# Substitutions in an antibody Fv modelled against a bacterial N-acetyltransferase

Target, a bacterial N-acetyltransferase: MGKIIDNTIARRFEMDLEGQIVFANYRIDQNILFINYVESPPELRGTGAAGKLMEGIMGIAKERSYKVVPICSYAVSWIRRHEEYQSLLV

Starting Fv, numbered sequentially along each chain: VH: QVQLVQSGAEVKKPGASVKVSCKASGYTPTHGEDSWVRQAPGQGIEWMGWIEISDGDTNYAQKVQGRVTMTTDRSTSTAYMDLRSLRSDDTAVYYCARYFYEYDGRDGDSDFYLVWGQGTTVTVSS VL: DVVMTQSPLSLPVTLGQPASISCRSSQSLLFIIGNYYLNWFQQRPGQSPRRLIYKASKQDSGVPDRFSGSGSGTDFTLKISRVEAEDVGFYYCMQDRYLPDTFGGGTKVEIK

All structures were computed, and every binding outcome is a prediction from a modelled interface, not a measurement.

Variant 1. Heavy-chain aspartate 104 to threonine was combined with light-chain phenylalanine 31 to glycine and aspartate 96 to isoleucine. Asp104 had grazed target Tyr37, Phe31 had packed against target Arg80, Gln86 and Leu89, and Asp96 had formed a backbone hydrogen bond with target Arg80. Introduced into the starting design, these substitutions greatly impaired predicted binding. No reliable complex was obtained, so new contacts could not be assigned. Removing the Phe31 ring was a plausible but unisolated cause.

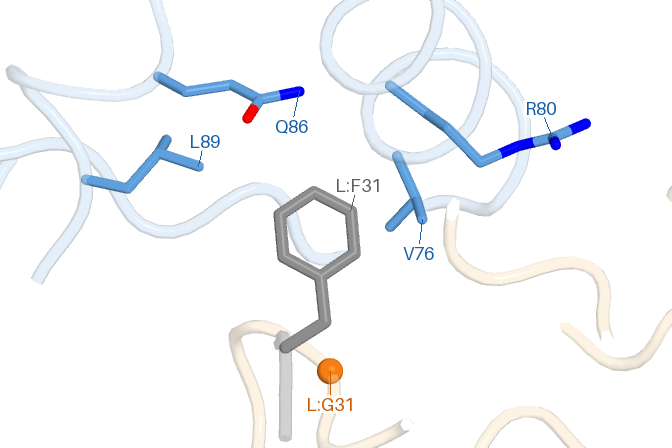
Light-chain phenylalanine 31 to glycine near target Val76, Arg80, Gln86 and Leu89, with old side chains gray, new ones orange and target residues blue. Throughout, dashed lines are the polar contacts of just the one model drawn; the discussion ignores those that don't recur across predictions.

Variant 2. Heavy-chain histidine 31 to phenylalanine (CDR-H1) was paired with serine 54 to aspartate (CDR-H2). His31 had lacked stable contacts, and Ser54 had brushed target Gly46 and Gly48. The predicted effect was highly favorable, and both were carried forward. Phe31 packed against target Val38, Ser40, Ala50 and Tyr74, while Asp54 hydrogen-bonded to the backbone of target Gly46, Thr47 and Gly48. The ring probably filled a largely nonpolar patch while Asp54 secured a loop whose glycines leave its backbone accessible, although their shares were not separated.

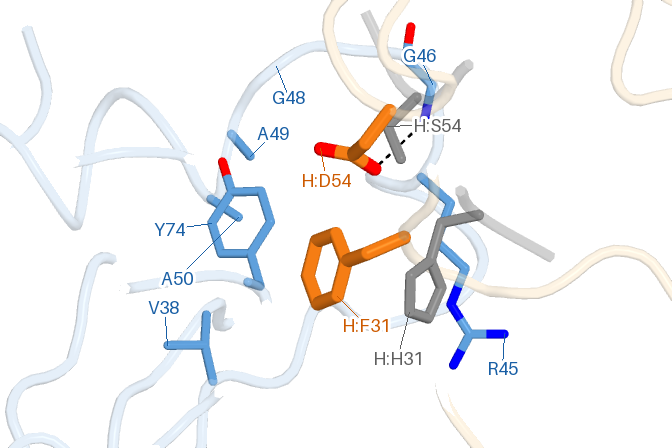
Heavy-chain histidine 31 to phenylalanine and serine 54 to aspartate near target Val38, Gly46, Gly48 and Tyr74, with the old binder laid onto the new pose.

Variant 3. The substitutions were heavy-chain phenylalanine 31 to leucine and glycine 108 to asparagine, and light-chain tyrosine 37 to asparagine. Phe31 had occupied the target's Val38/Tyr74 patch, Gly108 had skimmed target Ile71, and Tyr37 had rested on target Val76. The expected effect was much weaker binding than in the best design so far. Leu31 kept the same partners and Asn108 stayed peripheral, but Asn37 left Val76, as did light-chain Ile32. Poorer nonpolar coverage of that helix residue may have contributed.

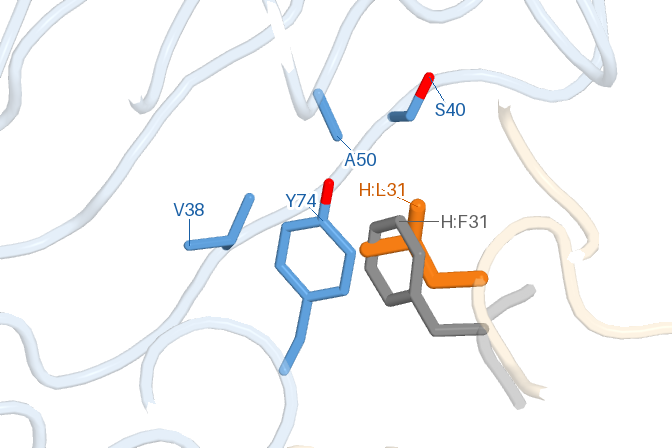
Heavy-chain phenylalanine 31 to leucine near target Val38, Ser40, Ala50 and Tyr74.

Variant 4. Heavy-chain threonine 30 to valine, arginine 106 to leucine and serine 110 to leucine were combined. Thr30 had packed against and hydrogen-bonded to target Arg45, Arg106 had no steady partner, and Ser110 had grazed target Ser73. Modelled binding was on a par with the best design so far. Val30 preserved the packing, suggesting that the threonine hydroxyl was dispensable, and neither leucine engaged the target.

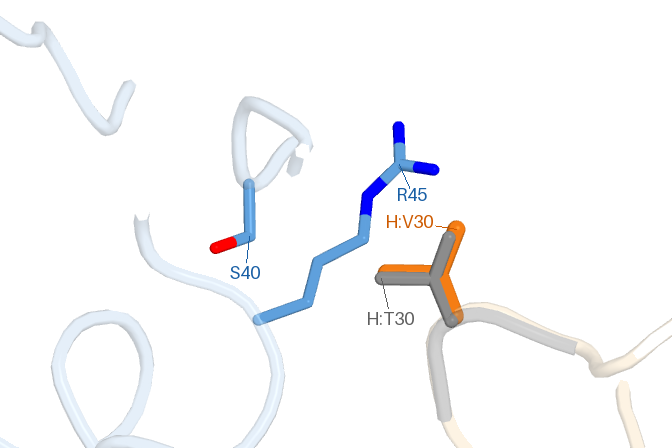
Heavy-chain threonine 30 to valine near target Ser40 and Arg45.

Variant 5. Heavy-chain aspartate 54 to serine accompanied light-chain tyrosine 37 to phenylalanine and tyrosine 98 to arginine. Asp54 had held the target's Gly46–Gly48 loop, Tyr37 had contacted target Val76, and Tyr98 had made a backbone hydrogen bond with target Arg80. The change hurt predicted binding severely. Ser54 lost the bonds to Gly46 and Arg98 lost the bond to Arg80, whereas Phe37 still packed on Val76. A looser hold on the loop and added positive charge near Arg80 were both possible causes.

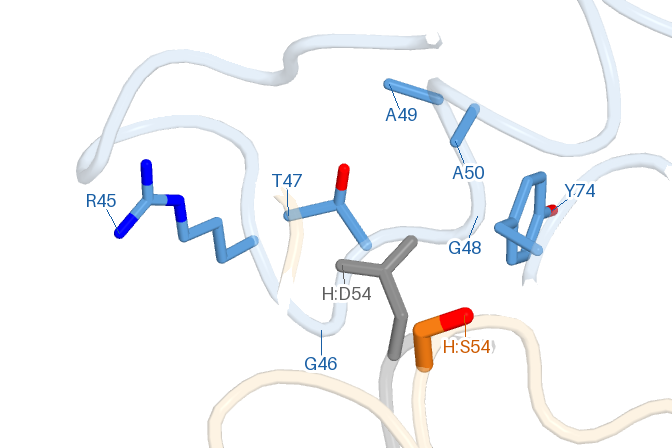
Heavy-chain aspartate 54 to serine near target Gly46, Thr47 and Gly48.

Variant 6. Heavy-chain aspartate 107 to leucine was made with light-chain tyrosine 37 to alanine and tyrosine 98 to aspartate. Asp107 had lightly touched target Asn36 and Ile71, while Tyr37 and Tyr98 had engaged target Val76 and Arg80, respectively. In summary, the prediction was a large setback. Leu107 gained packing on target Val38 and Tyr74 and a backbone hydrogen bond with Val38, but Ala37 and Asp98 disengaged. The light-chain losses apparently outweighed these CDR-H3 gains.

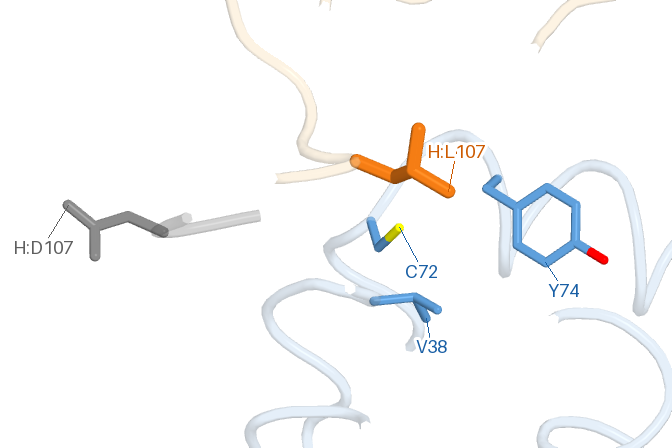
Heavy-chain aspartate 107 to leucine near target Val38, Cys72 and Tyr74, with the old binder laid onto the new pose.

Variant 7. Heavy-chain aspartate 109 to isoleucine joined light-chain isoleucine 32 to threonine and tyrosine 37 to threonine. Asp109 had no stable contact, Ile32 had packed against target Pro70, Val76 and Leu89, and Tyr37 had shared Val76. Once introduced, the substitutions strongly impaired computed binding. The pose shifted, Thr32 kept only glancing contacts, and Ile109 and Thr37 made no lasting ones. Small polar side chains in CDR-L1 seemed ill suited to this hydrophobic surface.

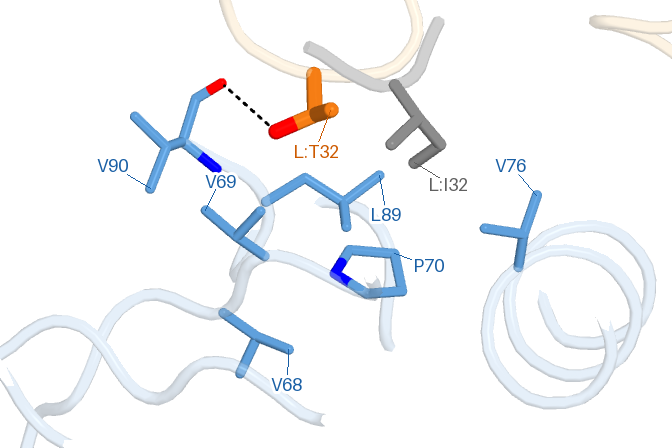
Light-chain isoleucine 32 to threonine near target Pro70, Val76 and Leu89.

Variant 8. The heavy chain received threonine 30 to tyrosine, glutamate 52 to aspartate and arginine 106 to proline. Thr30 had bonded to target Arg45, Glu52 had lain against target Arg81, and Arg106 had been free. The predicted effect on binding was unfavorable. Tyr30 packed on target Ser40 and Arg45, Asp52 formed a salt bridge with Arg81, and Pro106 reached target Tyr37. These gains did not explain the decline, although the hydrogen bond to Arg45 and a backbone bond between heavy-chain Asp54 and target Gly46 were lost.

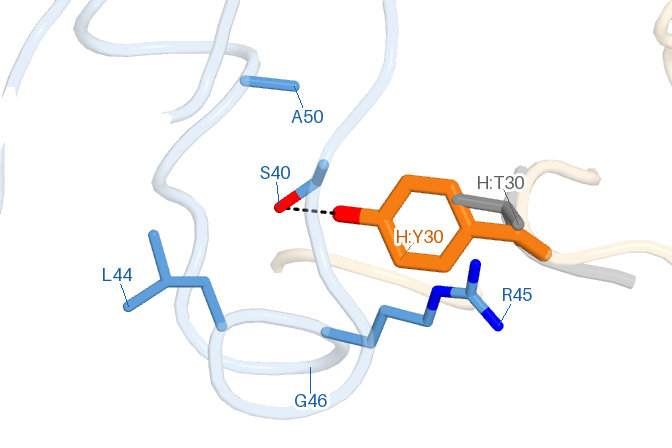
Heavy-chain threonine 30 to tyrosine near target Ser40, Arg45 and Gly46.

Variant 9. Heavy-chain proline 29 to aspartate was paired with tyrosine 101 to histidine. Pro29 had no persistent partner, and Tyr101 had packed against target Ser73 and Tyr74. Binding was expected to become neither stronger nor weaker. Asp29 formed a salt bridge with target Arg45, and His101 added a hydrogen bond to Ser73. Heavy-chain Thr30 and Phe31, however, lost target Arg45 and Val38, respectively, perhaps cancelling the gains.

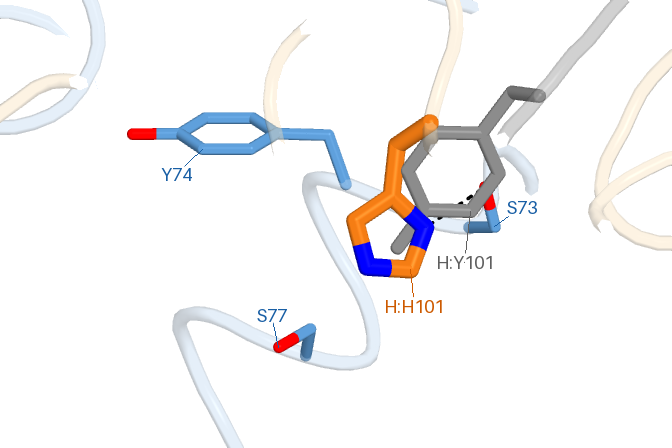
Heavy-chain tyrosine 101 to histidine near target Ser73, Tyr74 and Ser77.

Variant 10. Heavy-chain tyrosine 101 to histidine and tyrosine 103 to serine were combined with light-chain isoleucine 32 to valine. Tyr101 had lain on target Ser73 and Tyr74, Tyr103 had no steady contact, and Ile32 had covered target Pro70, Val76 and Leu89. Modelled binding showed a gain over the best design so far, and all three were carried forward. His101 hydrogen-bonded to Ser73 and extended its packing to target Ser77, Ser103 grazed target Tyr37 and Val38, and Val32 retained Pro70 and Val76. A compact polar ring plausibly suited this serine-bearing helix, but His101 had brought no net gain in variant 9 and could not be credited alone.

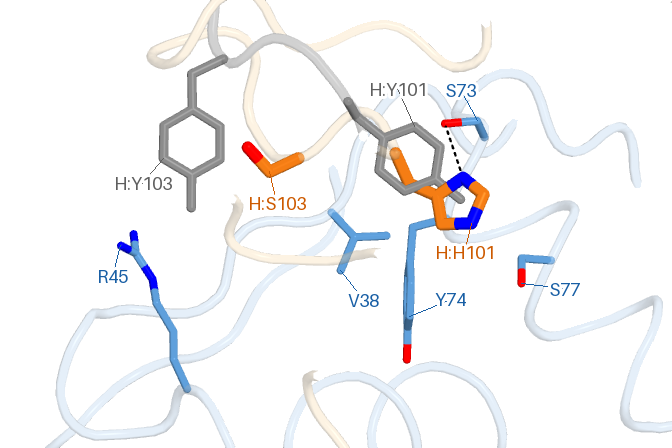
Heavy-chain tyrosine 101 to histidine and tyrosine 103 to serine near target Val38, Ser73, Tyr74 and Ser77.

Variant 11. Light-chain arginine 97 to tyrosine and tyrosine 98 to tryptophan were made in CDR-L3. Arg97 had hydrogen-bonded to target Gln86, and Tyr98 had made a backbone bond with target Arg80. The change hurt predicted binding. Both new rings merely brushed Arg80, and light-chain Val32 left target Pro70 and Val76. The added bulk may have disturbed the seating of both light-chain loops.

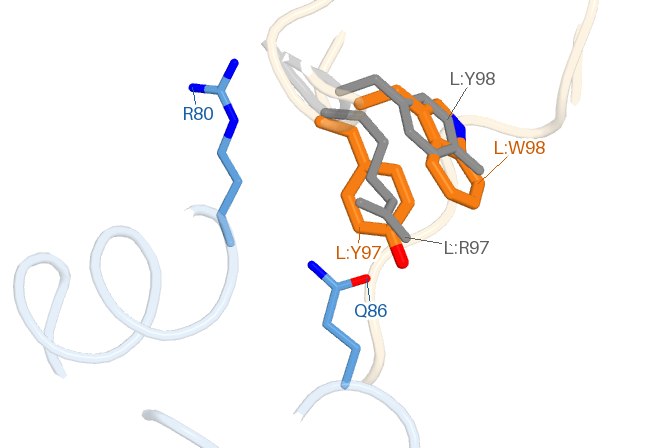
Light-chain arginine 97 to tyrosine and tyrosine 98 to tryptophan near target Arg80 and Gln86.

Variant 12. Heavy-chain aspartate 54 to proline accompanied light-chain tyrosine 37 to phenylalanine and aspartate 101 to glutamate. Asp54 had bonded to target Gly46–Gly48, Tyr37 had packed on target Val76, and Asp101 had formed a salt bridge with target Arg80. Overall, the prediction was a major setback. The pose shifted and Glu101 lost the bridge, although Phe37 stayed on Val76. Pro54 packed on target Arg45 but bonded only to Gly46, probably because proline has neither an amide hydrogen nor a polar side chain.

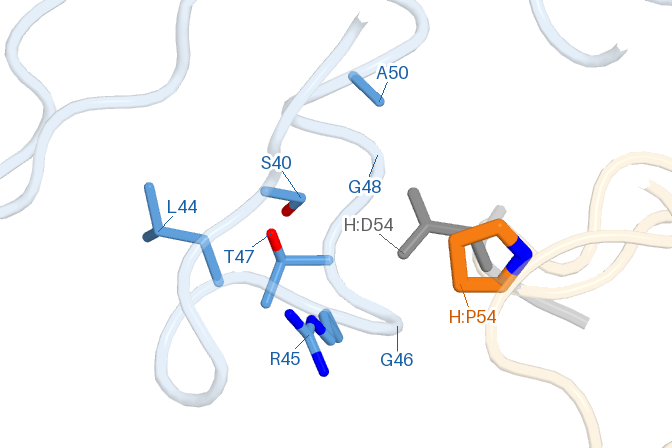
Heavy-chain aspartate 54 to proline near target Arg45, Gly46, Thr47 and Gly48.

Variant 13. Heavy-chain aspartate 57 to glutamate was paired with light-chain tyrosine 98 to phenylalanine. Asp57 had formed a salt bridge with target Arg81, and Tyr98 a backbone bond with target Arg80. Introducing them had essentially no effect on predicted binding. Both interactions persisted, and Glu57 also packed on Arg81. Either acid apparently served at position 57, and position 98 did not seem to need its hydroxyl.

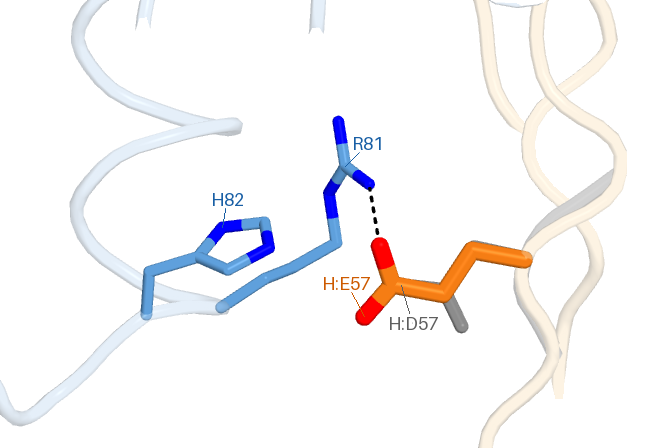
Heavy-chain aspartate 57 to glutamate near target Arg81 and His82.

Variant 14. Heavy-chain aspartate 111 to alanine was made with light-chain aspartate 96 to asparagine. Asp111 had skimmed target Ser73, and Asp96 had made a backbone hydrogen bond with target Arg80. The computed effect on binding was neutral. Both contacts survived, consistent with neither depending on charge, although heavy-chain Thr30 lost its hydrogen bond to target Arg45.

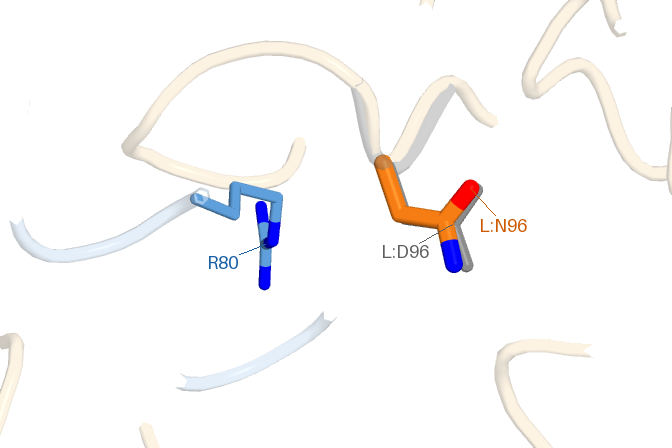
Light-chain aspartate 96 to asparagine near target Arg80.

Variant 15. Heavy-chain threonine 30 to leucine and glutamate 33 to tyrosine joined light-chain leucine 29 to valine. Thr30 and Glu33 had hydrogen-bonded to target Arg45 and Ser77, respectively, and Leu29 had no stable contact. Much weaker binding was predicted. Leu30 still packed on Arg45 and Val29 stayed unengaged, but Tyr33 lost the Ser77 bond, and heavy-chain His101 left target Tyr74 and Ser77. Since position 30 had tolerated valine, disruption by the bulky Tyr33 seemed the likelier cause.

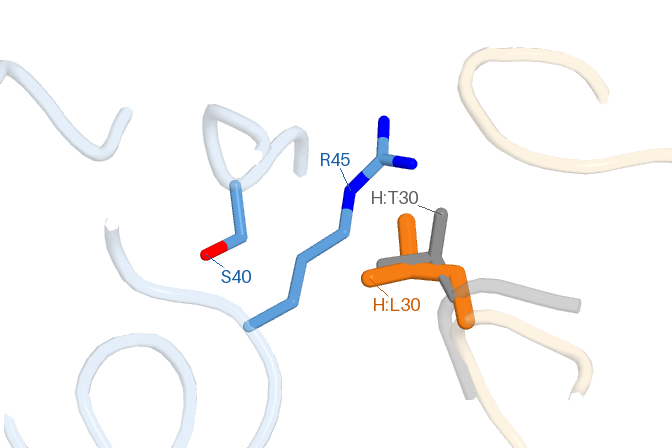
Heavy-chain threonine 30 to leucine near target Ser40 and Arg45.

Variant 16. Heavy-chain glutamate 102 to proline and aspartate 111 to leucine were combined with light-chain aspartate 96 to asparagine. Glu102 and Asp96 had made backbone bonds with target Ser73 and Arg80, respectively, and Asp111 had grazed Ser73. Modelled binding roughly matched the best design so far. Asn96 kept its bond, while Pro102 and Leu111 only brushed Ser73 and heavy-chain His101 lost target Ser77. The lost contacts appeared to contribute little in this setting.

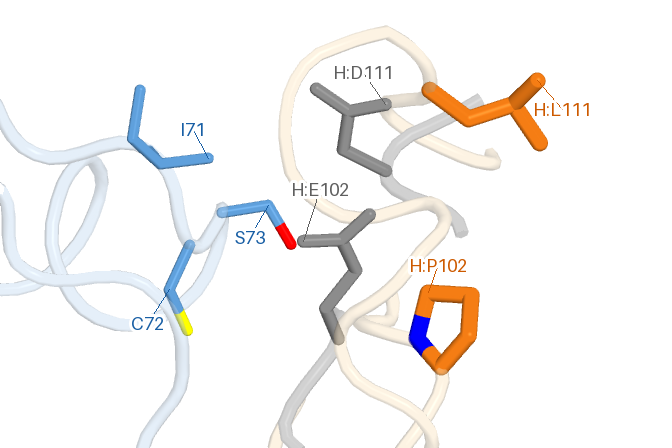
Heavy-chain glutamate 102 to proline and aspartate 111 to leucine near target Ile71, Cys72 and Ser73.

Variant 17. Heavy-chain aspartate 55 to histidine was paired with histidine 101 to serine. Asp55 had formed a salt bridge with target Arg81, and His101 had engaged target Ser73, Tyr74 and Ser77. The change hurt predicted binding greatly. His55 moved to target Gly48 and Gly51, and Ser101 lost steady contact. Heavy-chain Asp57 also left Arg81, and Asp54 lost backbone bonds to target Gly46 and Thr47. Losing the acid and the ring together probably loosened several anchors.

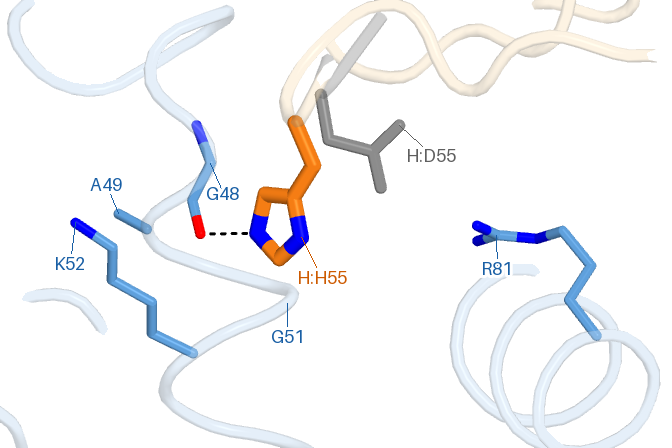
Heavy-chain aspartate 55 to histidine near target Gly48, Gly51 and Arg81.

Variant 18. Heavy-chain aspartate 104 to arginine accompanied light-chain tyrosine 98 to phenylalanine. Asp104 had lightly touched target Tyr37, and Tyr98 had made a backbone bond with target Arg80. In sum, the change was predicted to be neutral. Phe98 retained that bond, and Arg104 packed on target Tyr37 and Glu39, forming a salt bridge with the latter. Such a peripheral ion pair may barely repay the cost of displacing water.

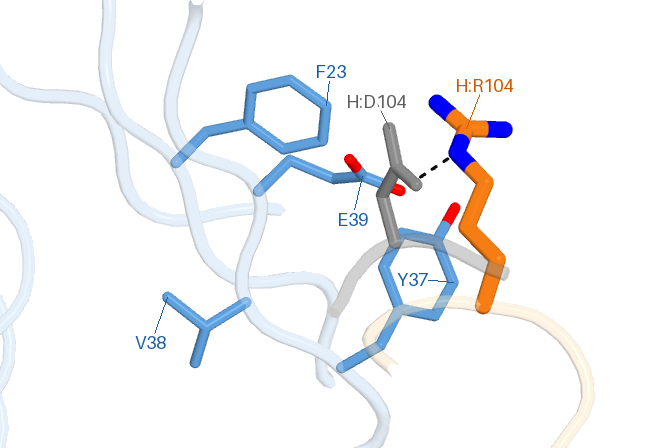
Heavy-chain aspartate 104 to arginine near target Tyr37 and Glu39.

The best design overall was variant 10, with a confidently modelled interface and far better predicted binding than the start. It carried heavy-chain Phe31, Asp54, His101 and Ser103 and light-chain Val32.

Final sequence: VH: QVQLVQSGAEVKKPGASVKVSCKASGYTPTFGEDSWVRQAPGQGIEWMGWIEIDDGDTNYAQKVQGRVTMTTDRSTSTAYMDLRSLRSDDTAVYYCARYFHESDGRDGDSDFYLVWGQGTTVTVSS VL: DVVMTQSPLSLPVTLGQPASISCRSSQSLLFVIGNYYLNWFQQRPGQSPRRLIYKASKQDSGVPDRFSGSGSGTDFTLKISRVEAEDVGFYYCMQDRYLPDTFGGGTKVEIK

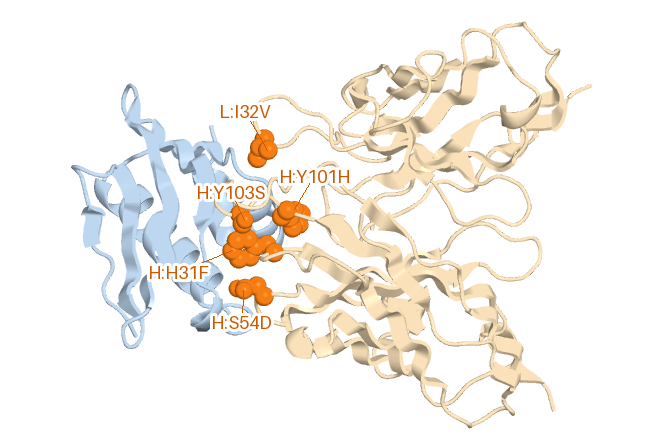
The final complex, with the target pale blue, the binder pale orange and side chains that differ from the start as orange spheres.

The predictions favored a heavy chain with a hydrophobic ring at position 31 against target Val38, Ala50 and Tyr74, and aspartate at 54 against the target's Gly46–Gly48 backbone. They also favored Glu33 and a ring at 101 along the target's Ser73–Ser77 helix, and acids at 55 and 57 facing target Arg81.

In the light chain, they favored nonpolar side chains at 31 to 33 over target Val69, Pro70, Val76 and Leu89, with Arg97 bonding to target Gln86, and tyrosine or phenylalanine at 98 and aspartate at 101 beside target Arg80. Every variant replacing light-chain Tyr37 fared much worse, even with phenylalanine, although always alongside other substitutions.

Because substitutions came in groups, these preferences remained inferences. The models argued against stripping rings from the interface, making the CDR-L1 patch polar, or adding bulk at heavy-chain 33 or light-chain 97 and 98. Extra peripheral salt bridges brought no net predicted gain.